The target is a histidine kinase from Leptospira, possibly a single domain of it.

Target sequence: MYVKQILAKKDRKLLSVEPDTSVMDAVKFMTKYDIGSVMILGEGKLKGIFTERDVLHLSAELGLDFFKKSVSEVMSTTLTTMSPEDDVDELLSIMLKKRIRHMPILEDGLLIGIISIGDAVKAKIEKTEEENKNLKQYMYNENGFI

Starting binder sequence: GWEMRVFPNRVIFRDDAGIIVIFGAPPENITVTRDGDAIIVIVRDPDDPDNDQTVILYYDEDGVAVVEDAN

The predicted pose of the binder on its target:
Amino acid sequence: MYVKQILAKKDRKLLSVEPDTSVMDAVKFMTKYDIGSVMILGEGKLKGIFTERDVLHLSAELGLDFFKKSVSEVMSTTLTTMSPEDDVDELLSIMLKKRIRHMPILEDGLLIGIISIGDAVKAKIEKTEEENKNLKQYMYNENGFI
Amino acid sequence: GWEMRVFPNRVIFRDDAGIIVIFGAPPENITVTRDGDAIIVIVRDPDDPDNDQTVILYYDEDGVAVVEDAN
């Protein structure tokens, strides 16, 4: 199962904000659309990611001034990304190993989607259930016909 | 208003308040139509014609940008 197959099964629109967007406005945007992360695009290019985990940790650290900053001042800029041609087992392995909850998907250097760890787990479960069904069918054919 | 930019593998809409909407599909699979002040975006699935996604971009009565799924 490829990453592109996961993207095809989920919402094909991606919501993003510009780097000069305030943290407060980004949080309101994330709440309005019920998203746990937002990508930051500047001049059509991925500049960073800002997450609900960042809100939790940085608001506690910086207090109310955090919300007045721009997202570009507080976003994560060291990004691990993957390709639509990558395999779901590799996707989940990297996300777990690096503790990544949201994986940006790039094609030709351009952002085309984001996969949450929940999406990756669901895809892995579906793949495993399909493999178990095929194994049971093989075992039945071997045992049920002489 | 909404400004559209087209790339080889995506189409991007940007409003004046800095909201960005990205459709991660080739432009040939994306249809953009105006209906009054609203922009209707259809993302076609070339492998399944019954799996199109329709998204409406507009401004509400308070002038706030709205991105709405129409499926």

All structures and binding outcomes here are computed predictions, not measurements.

Trial 1 makes two replacements in the binder, R14->P and I20->L, and the predicted effect on affinity is detrimental. R14, in the second strand, forms a salt bridge with target E18. I20, in the third, hydrogen-bonds backbone to backbone with target S16 and lies against S16, E18 and L41. The variant cannot be placed reliably on the target. Proline removes the charge and suits strands poorly, but this trial cannot separate the two replacements.

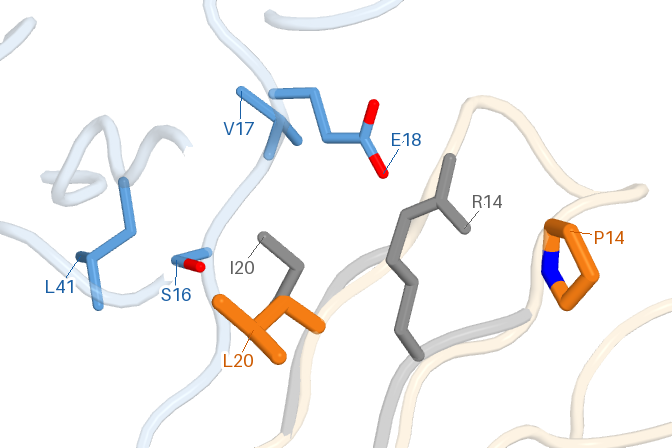
R14->P and I20->L near target S16, V17, E18 and L41, with old side chains gray, new ones orange and target residues blue. Here and below, any dashes link polar atoms that lie close in one sampled model; the text goes by what most predictions agree on, which may be fewer bonds.

Trial 2, G18->H with I19->M, is a predicted regression from the running best. In the binder's third strand, G18 makes a backbone hydrogen bond with target E18, and I19 rests against target F29. The variant's position on the target is uncertain. Histidine might crowd the backbone pairing, or flexible methionine might fit F29 less well.

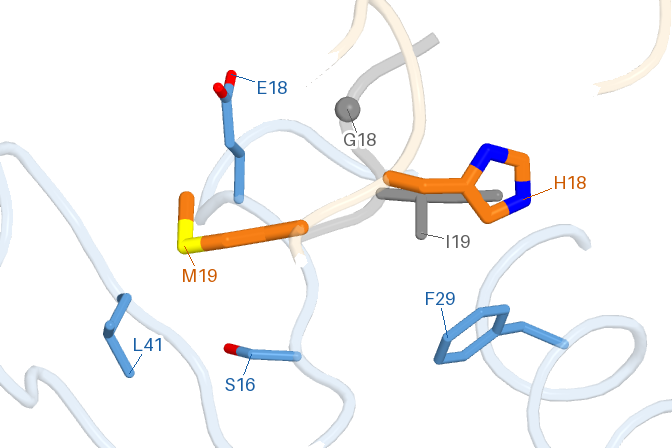
G18->H and I19->M, laid onto the earlier design's pose, with target S16, E18, F29 and L41.

In trial 3, as far as predicted binding goes, F7->I is neutral, and the running best stands. Either side chain, in the binder's first strand, only grazes target L110. Some contacts shift elsewhere, but this position seems peripheral.

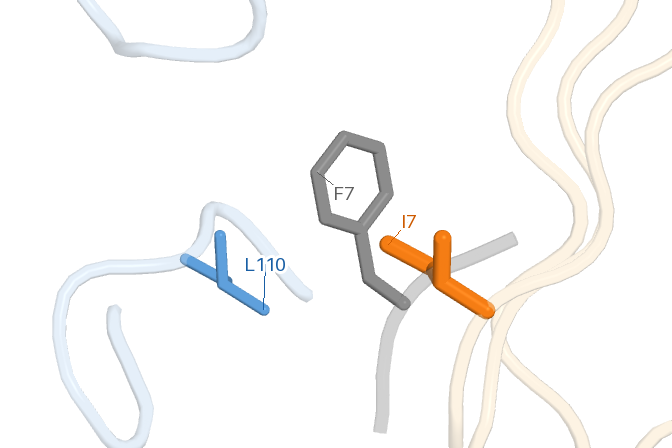
F7->I beside target L110.

In trial 4, Q53->E makes for a worse predicted binder. Q53, in the sixth strand, hydrogen-bonds to target D11 and the backbone of target R12, and leans on R12. No dependable binding mode emerges with glutamate, which plausibly fails because it cannot donate hydrogen bonds and brings negative charge up to D11.

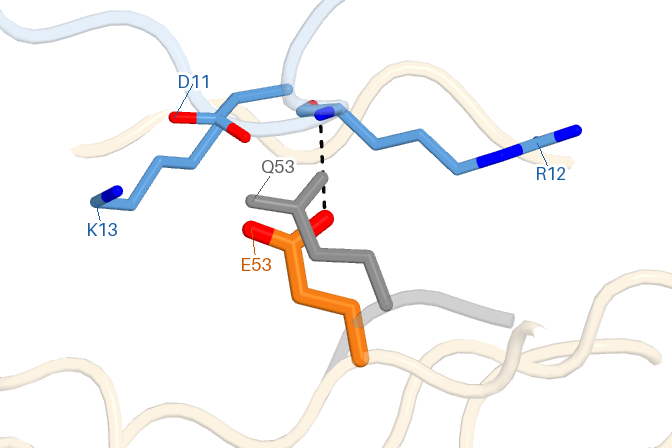
Q53->E with target D11, R12 and K13.

The expected effect of trial 5, G24->L, on affinity is beneficial. G24, in the loop after the binder's third strand, hardly reaches target R12 and I112. Leucine nestles against target R12, L14 and I112 and makes a backbone hydrogen bond with R12. Binder R10 gains a hydrogen bond to the backbone of target L111, while binder N9 and R10 lose theirs to target E107 and G44. Covering a largely nonpolar patch probably explains the gain. L24 is carried forward.

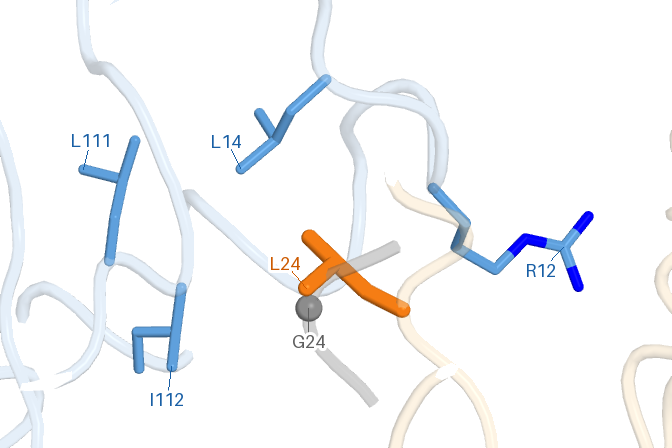
G24->L among target R12, L14, L111 and I112.

Trial 6, V21->I, brings no predicted change from the running best. V21, in the binder's third strand, touches target K13 and L15, and isoleucine keeps only L15. The extra carbon appears to add nothing, and valine stays.

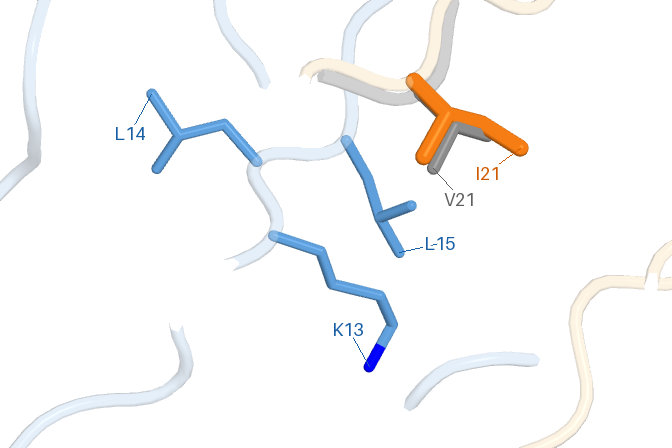
V21->I with target K13, L14 and L15.

In trial 7, F23->T is strongly detrimental to predicted binding. F23 ends the binder's third strand and lies against target K13, and with threonine the complex is no longer modelled with confidence. A broad ring can cover the hydrocarbon part of a lysine, which a small polar side chain probably cannot.

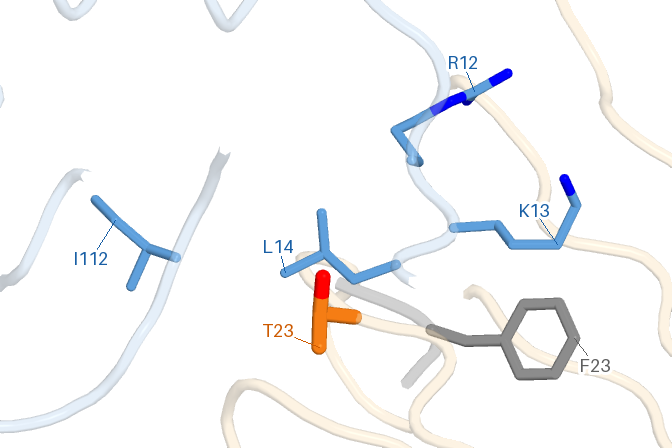
F23->T, laid onto the earlier design's pose, with target R12, K13, L14 and I112.

Trial 8, I20->V, gives a binder expected to be worse. Valine keeps the backbone bond with target S16 and the contacts with S16, V17 and E18, but it does not reach target L41, and binder I22 loses L41 too. The smaller side chain may simply bury less surface.

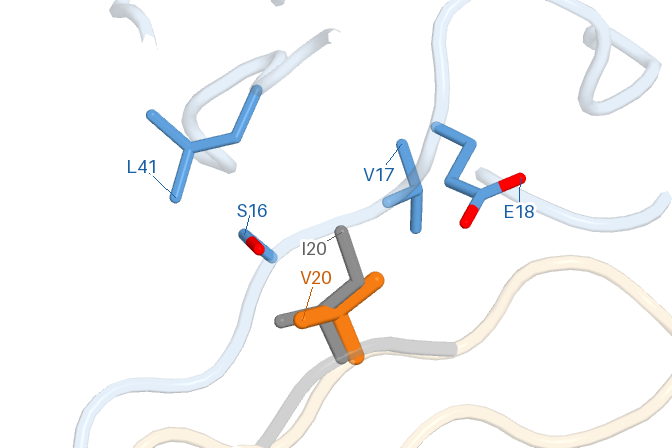
I20->V with target S16, V17, E18 and L41.

For trial 9, L24->K, the predicted effect on affinity is severely detrimental. Where leucine sits snugly against target R12, L14 and I112, lysine leaves the binder without a credible placement. A positive charge is likely unwelcome between nonpolar side chains and next to an arginine.

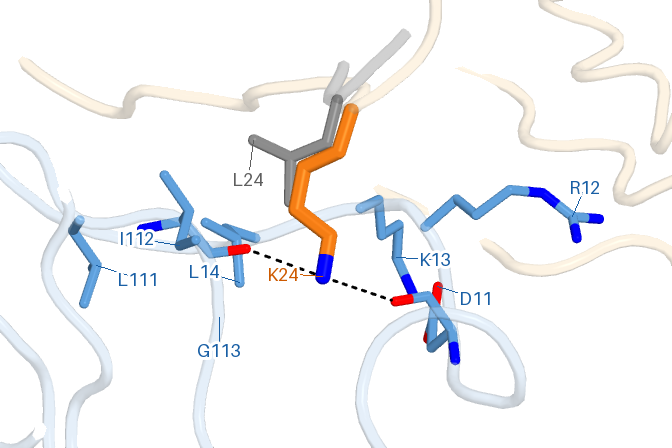
L24->K with target residues including R12, L14, L111 and I112.

Trial 10, A17->L with D45->K, is modelled as a regression from the running best. Both are binder loop positions that only brush the target before and after, 17 at T21 and 45 at R12. However, binder V43 and N51 both lose their hold on R12. Turning a nearby negative charge positive could unsettle that arginine, though A17->L may also contribute.

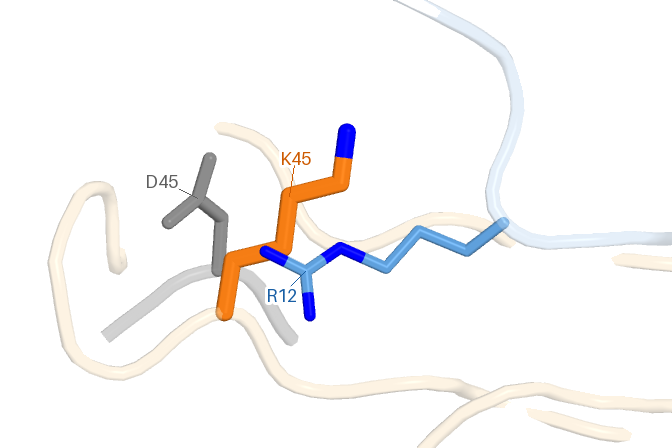
D45->K near target R12.

As far as predicted binding goes, trial 11's I19->V is detrimental. Both residues touch target F29, so the contacts offer no clear explanation. Valine may cover the ring less fully.

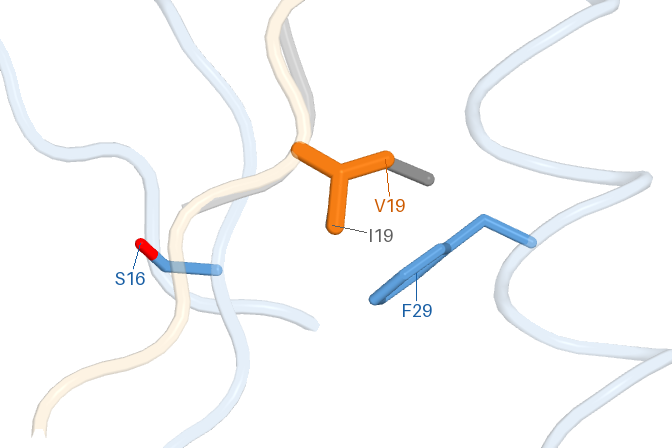
I19->V with target S16 and F29.

In trial 12, I20->L makes for a better predicted binder. Leucine keeps the backbone bond with target S16 and still lies against S16, V17 and E18. Contact with target L41 disappears, as it does with valine, so that loss alone cannot explain trial 8. Binder A17 and G18 gain backbone hydrogen bonds to target T21, suggesting that leucine's shape lets this end of the strand settle closer. L20 is carried forward. The result also points to R14->P as the likelier liability in trial 1, although that design lacked L24.

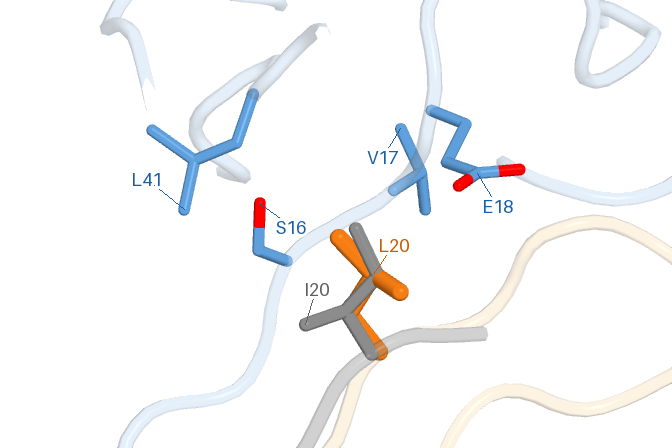
I20->L with target S16, V17, E18 and L41.

Trial 13 repeats V21->I on the new running best, with no effect on affinity expected. Both residues touch target L15, which seems to accept either branched side chain. Valine again stays.

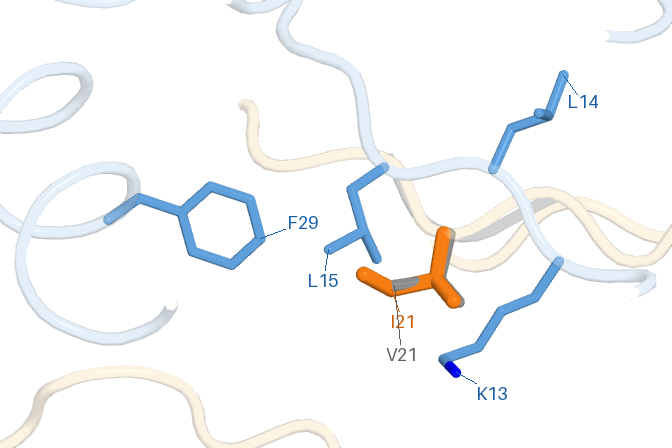
V21->I with target K13, L14, L15 and F29.

Trial 14, A17->E, is a computed step back from the running best. Binder A17 now makes a backbone hydrogen bond to target T21 and sits against target D25. Glutamate loses both interactions, retaining only a glancing contact with T21. Its greater size and repulsion from D25 are likely causes.

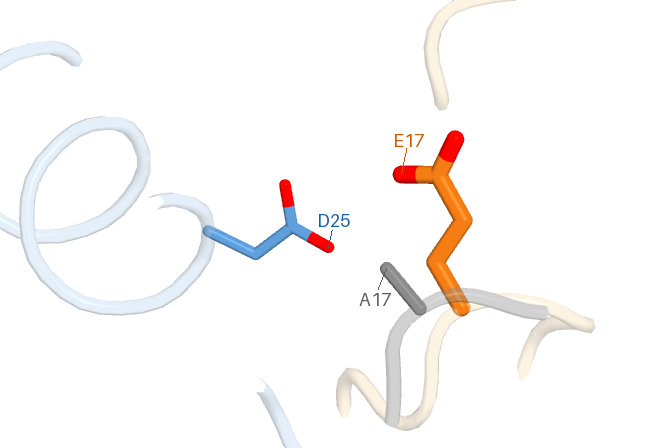
A17->E near target D25.

In trial 15, I19->L with I42->T is beneficial for predicted binding. Leucine at binder position 19 rests against target F29, as isoleucine does. Position 42, in the binder's fifth strand, has no lasting target contact with either residue. Binder A17 loses its bond to target T21, and binder V66 its contact with target K32, so the contacts do not account for the gain. Neither replacement can be credited alone, and both are carried forward.

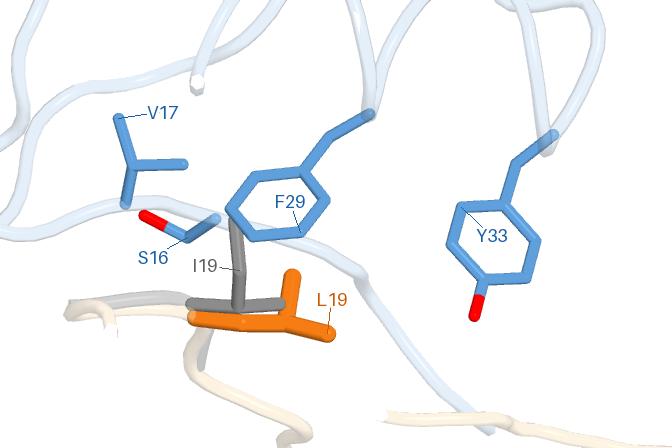
I19->L with target S16, V17, F29 and Y33.

Trial 16, D52->N with V67->L, yields a worse predicted binder. Binder loop position 52 only skims target R12 either way. In the seventh strand, L67 retains V67's contacts with target K13, L15 and Y33, including a backbone hydrogen bond to Y33. The unchanged contacts leave the result unexplained, though lost negative charge near R12 or a poorer fit at 67 could matter.

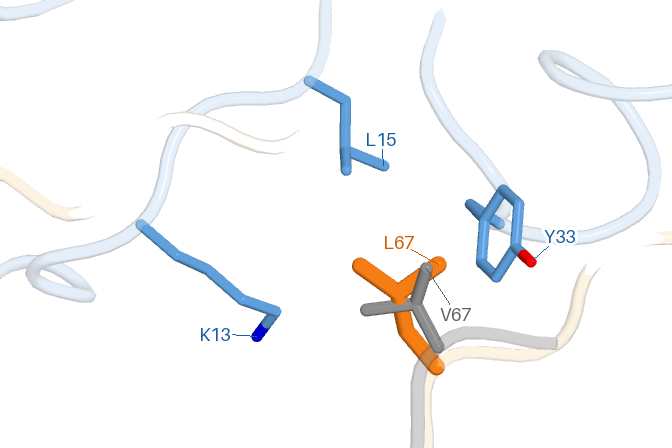
V67->L with target K13, L15 and Y33.

The predicted effect of trial 17, G18->Y, on affinity is highly detrimental. Binder G18 pairs its backbone with target E18, and the tyrosine variant has no trustworthy bound arrangement. Together with the histidine in trial 2, this suggests that the site has no room for a ring, or needs glycine's backbone flexibility.

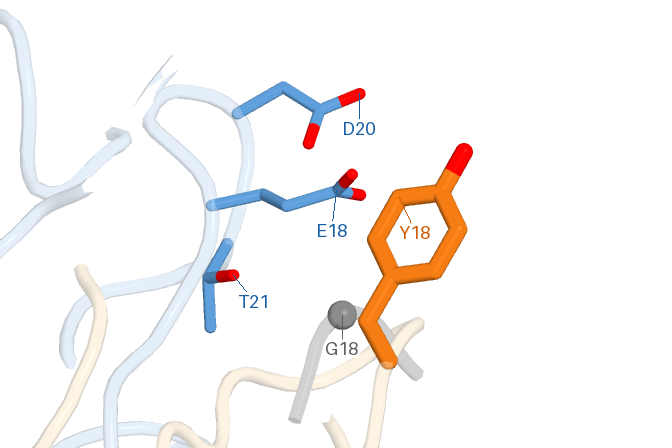
G18->Y, laid onto the earlier design's pose, with target E18, D20 and T21.

Trial 18, L20->H with L24->T, is predicted to fall far below the running best. Both binder positions keep their backbone pairing. H20 adds hydrogen bonds to target S16 and E18 but loses V17. T24 adds one to the backbone of target R12 and still touches L14 and I112, but no longer lies along R12. Binder R10 loses its bond to target L111. The new polar bonds apparently do not repay the lost nonpolar burial, though each replacement's share is unknown.

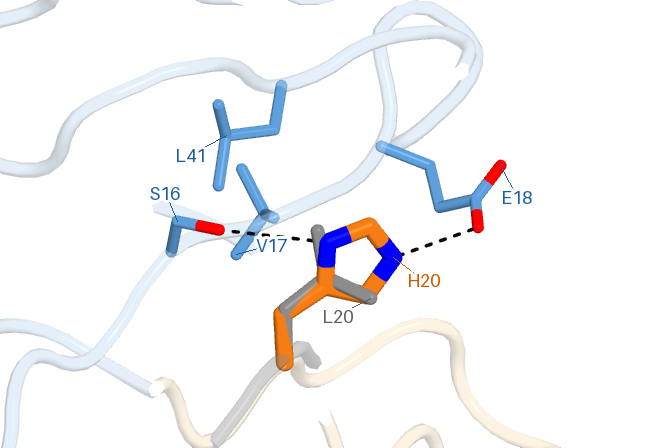
L20->H with target S16, V17, E18 and L41.

In trial 19, I22->L with L24->S is detrimental to modelled binding. L22, in the binder's third strand, keeps the backbone bond and side-chain contact with target L14 and also reaches target L111. S24 keeps the backbone bond with target R12, touches target I112 and hydrogen-bonds to its backbone, but gives up packing against R12 and L14. Serine is a plausible cause, given the other results at 24, but neither replacement is isolated.

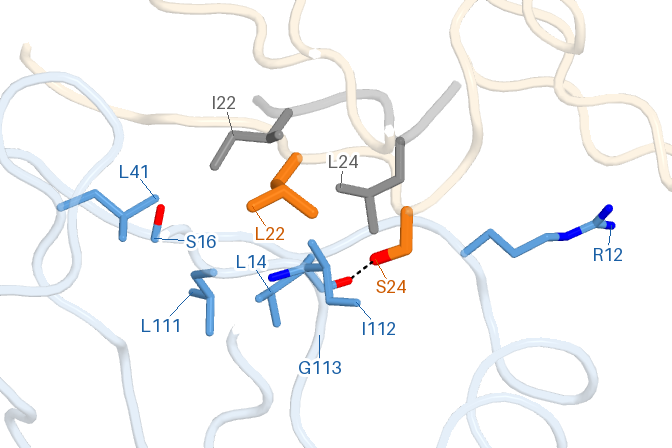
I22->L and L24->S with target residues including R12, L14, L111 and I112.

The best design overall comes from trial 15 and carries I19->L, I20->L, G24->L and I42->T. It is predicted to bind far better than the start, with a confidently modelled interface.

Final binder sequence: GWEMRVFPNRVIFRDDAGLLVIFLAPPENITVTRDGDAIIVTVRDPDDPDNDQTVILYYDEDGVAVVEDAN

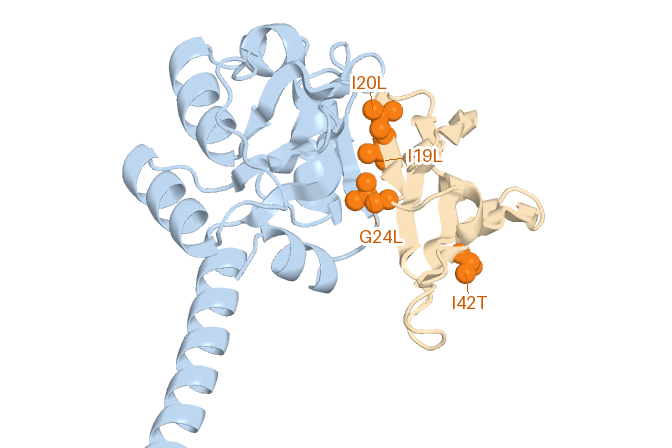
The final complex, with the target pale blue, the binder pale orange and side chains that differ from the start as orange spheres.

For this target, the predictions favor a binder strand that pairs with the backbone at target R12, L14, S16 and E18, through binder positions 24, 22, 20 and 18. Along it they favor glycine at 18 and substantial nonpolar side chains elsewhere: leucine or isoleucine at 19 against target F29, leucine at 20 against S16 to E18, valine or isoleucine at 21 against L15, isoleucine at 22 against L14, phenylalanine at 23 against K13, and leucine at 24 against R12, L14 and I112. Around that strand, the best design keeps binder R14 paired with target E18, Q53 bonded to target D11 and R12, and V67 against target K13, L15 and Y33.

The predictions disfavor rings at binder position 18, shrinking 19, 20 or 23, lysine at 24, and glutamate at 17 or 53, where it faces target aspartates. Less certainly, since these come only in pairs, they disfavor proline at 14, removing the binder's negative charges near target R12, and trading the leucines at 20 and 24 for polar residues, even ones that add hydrogen bonds.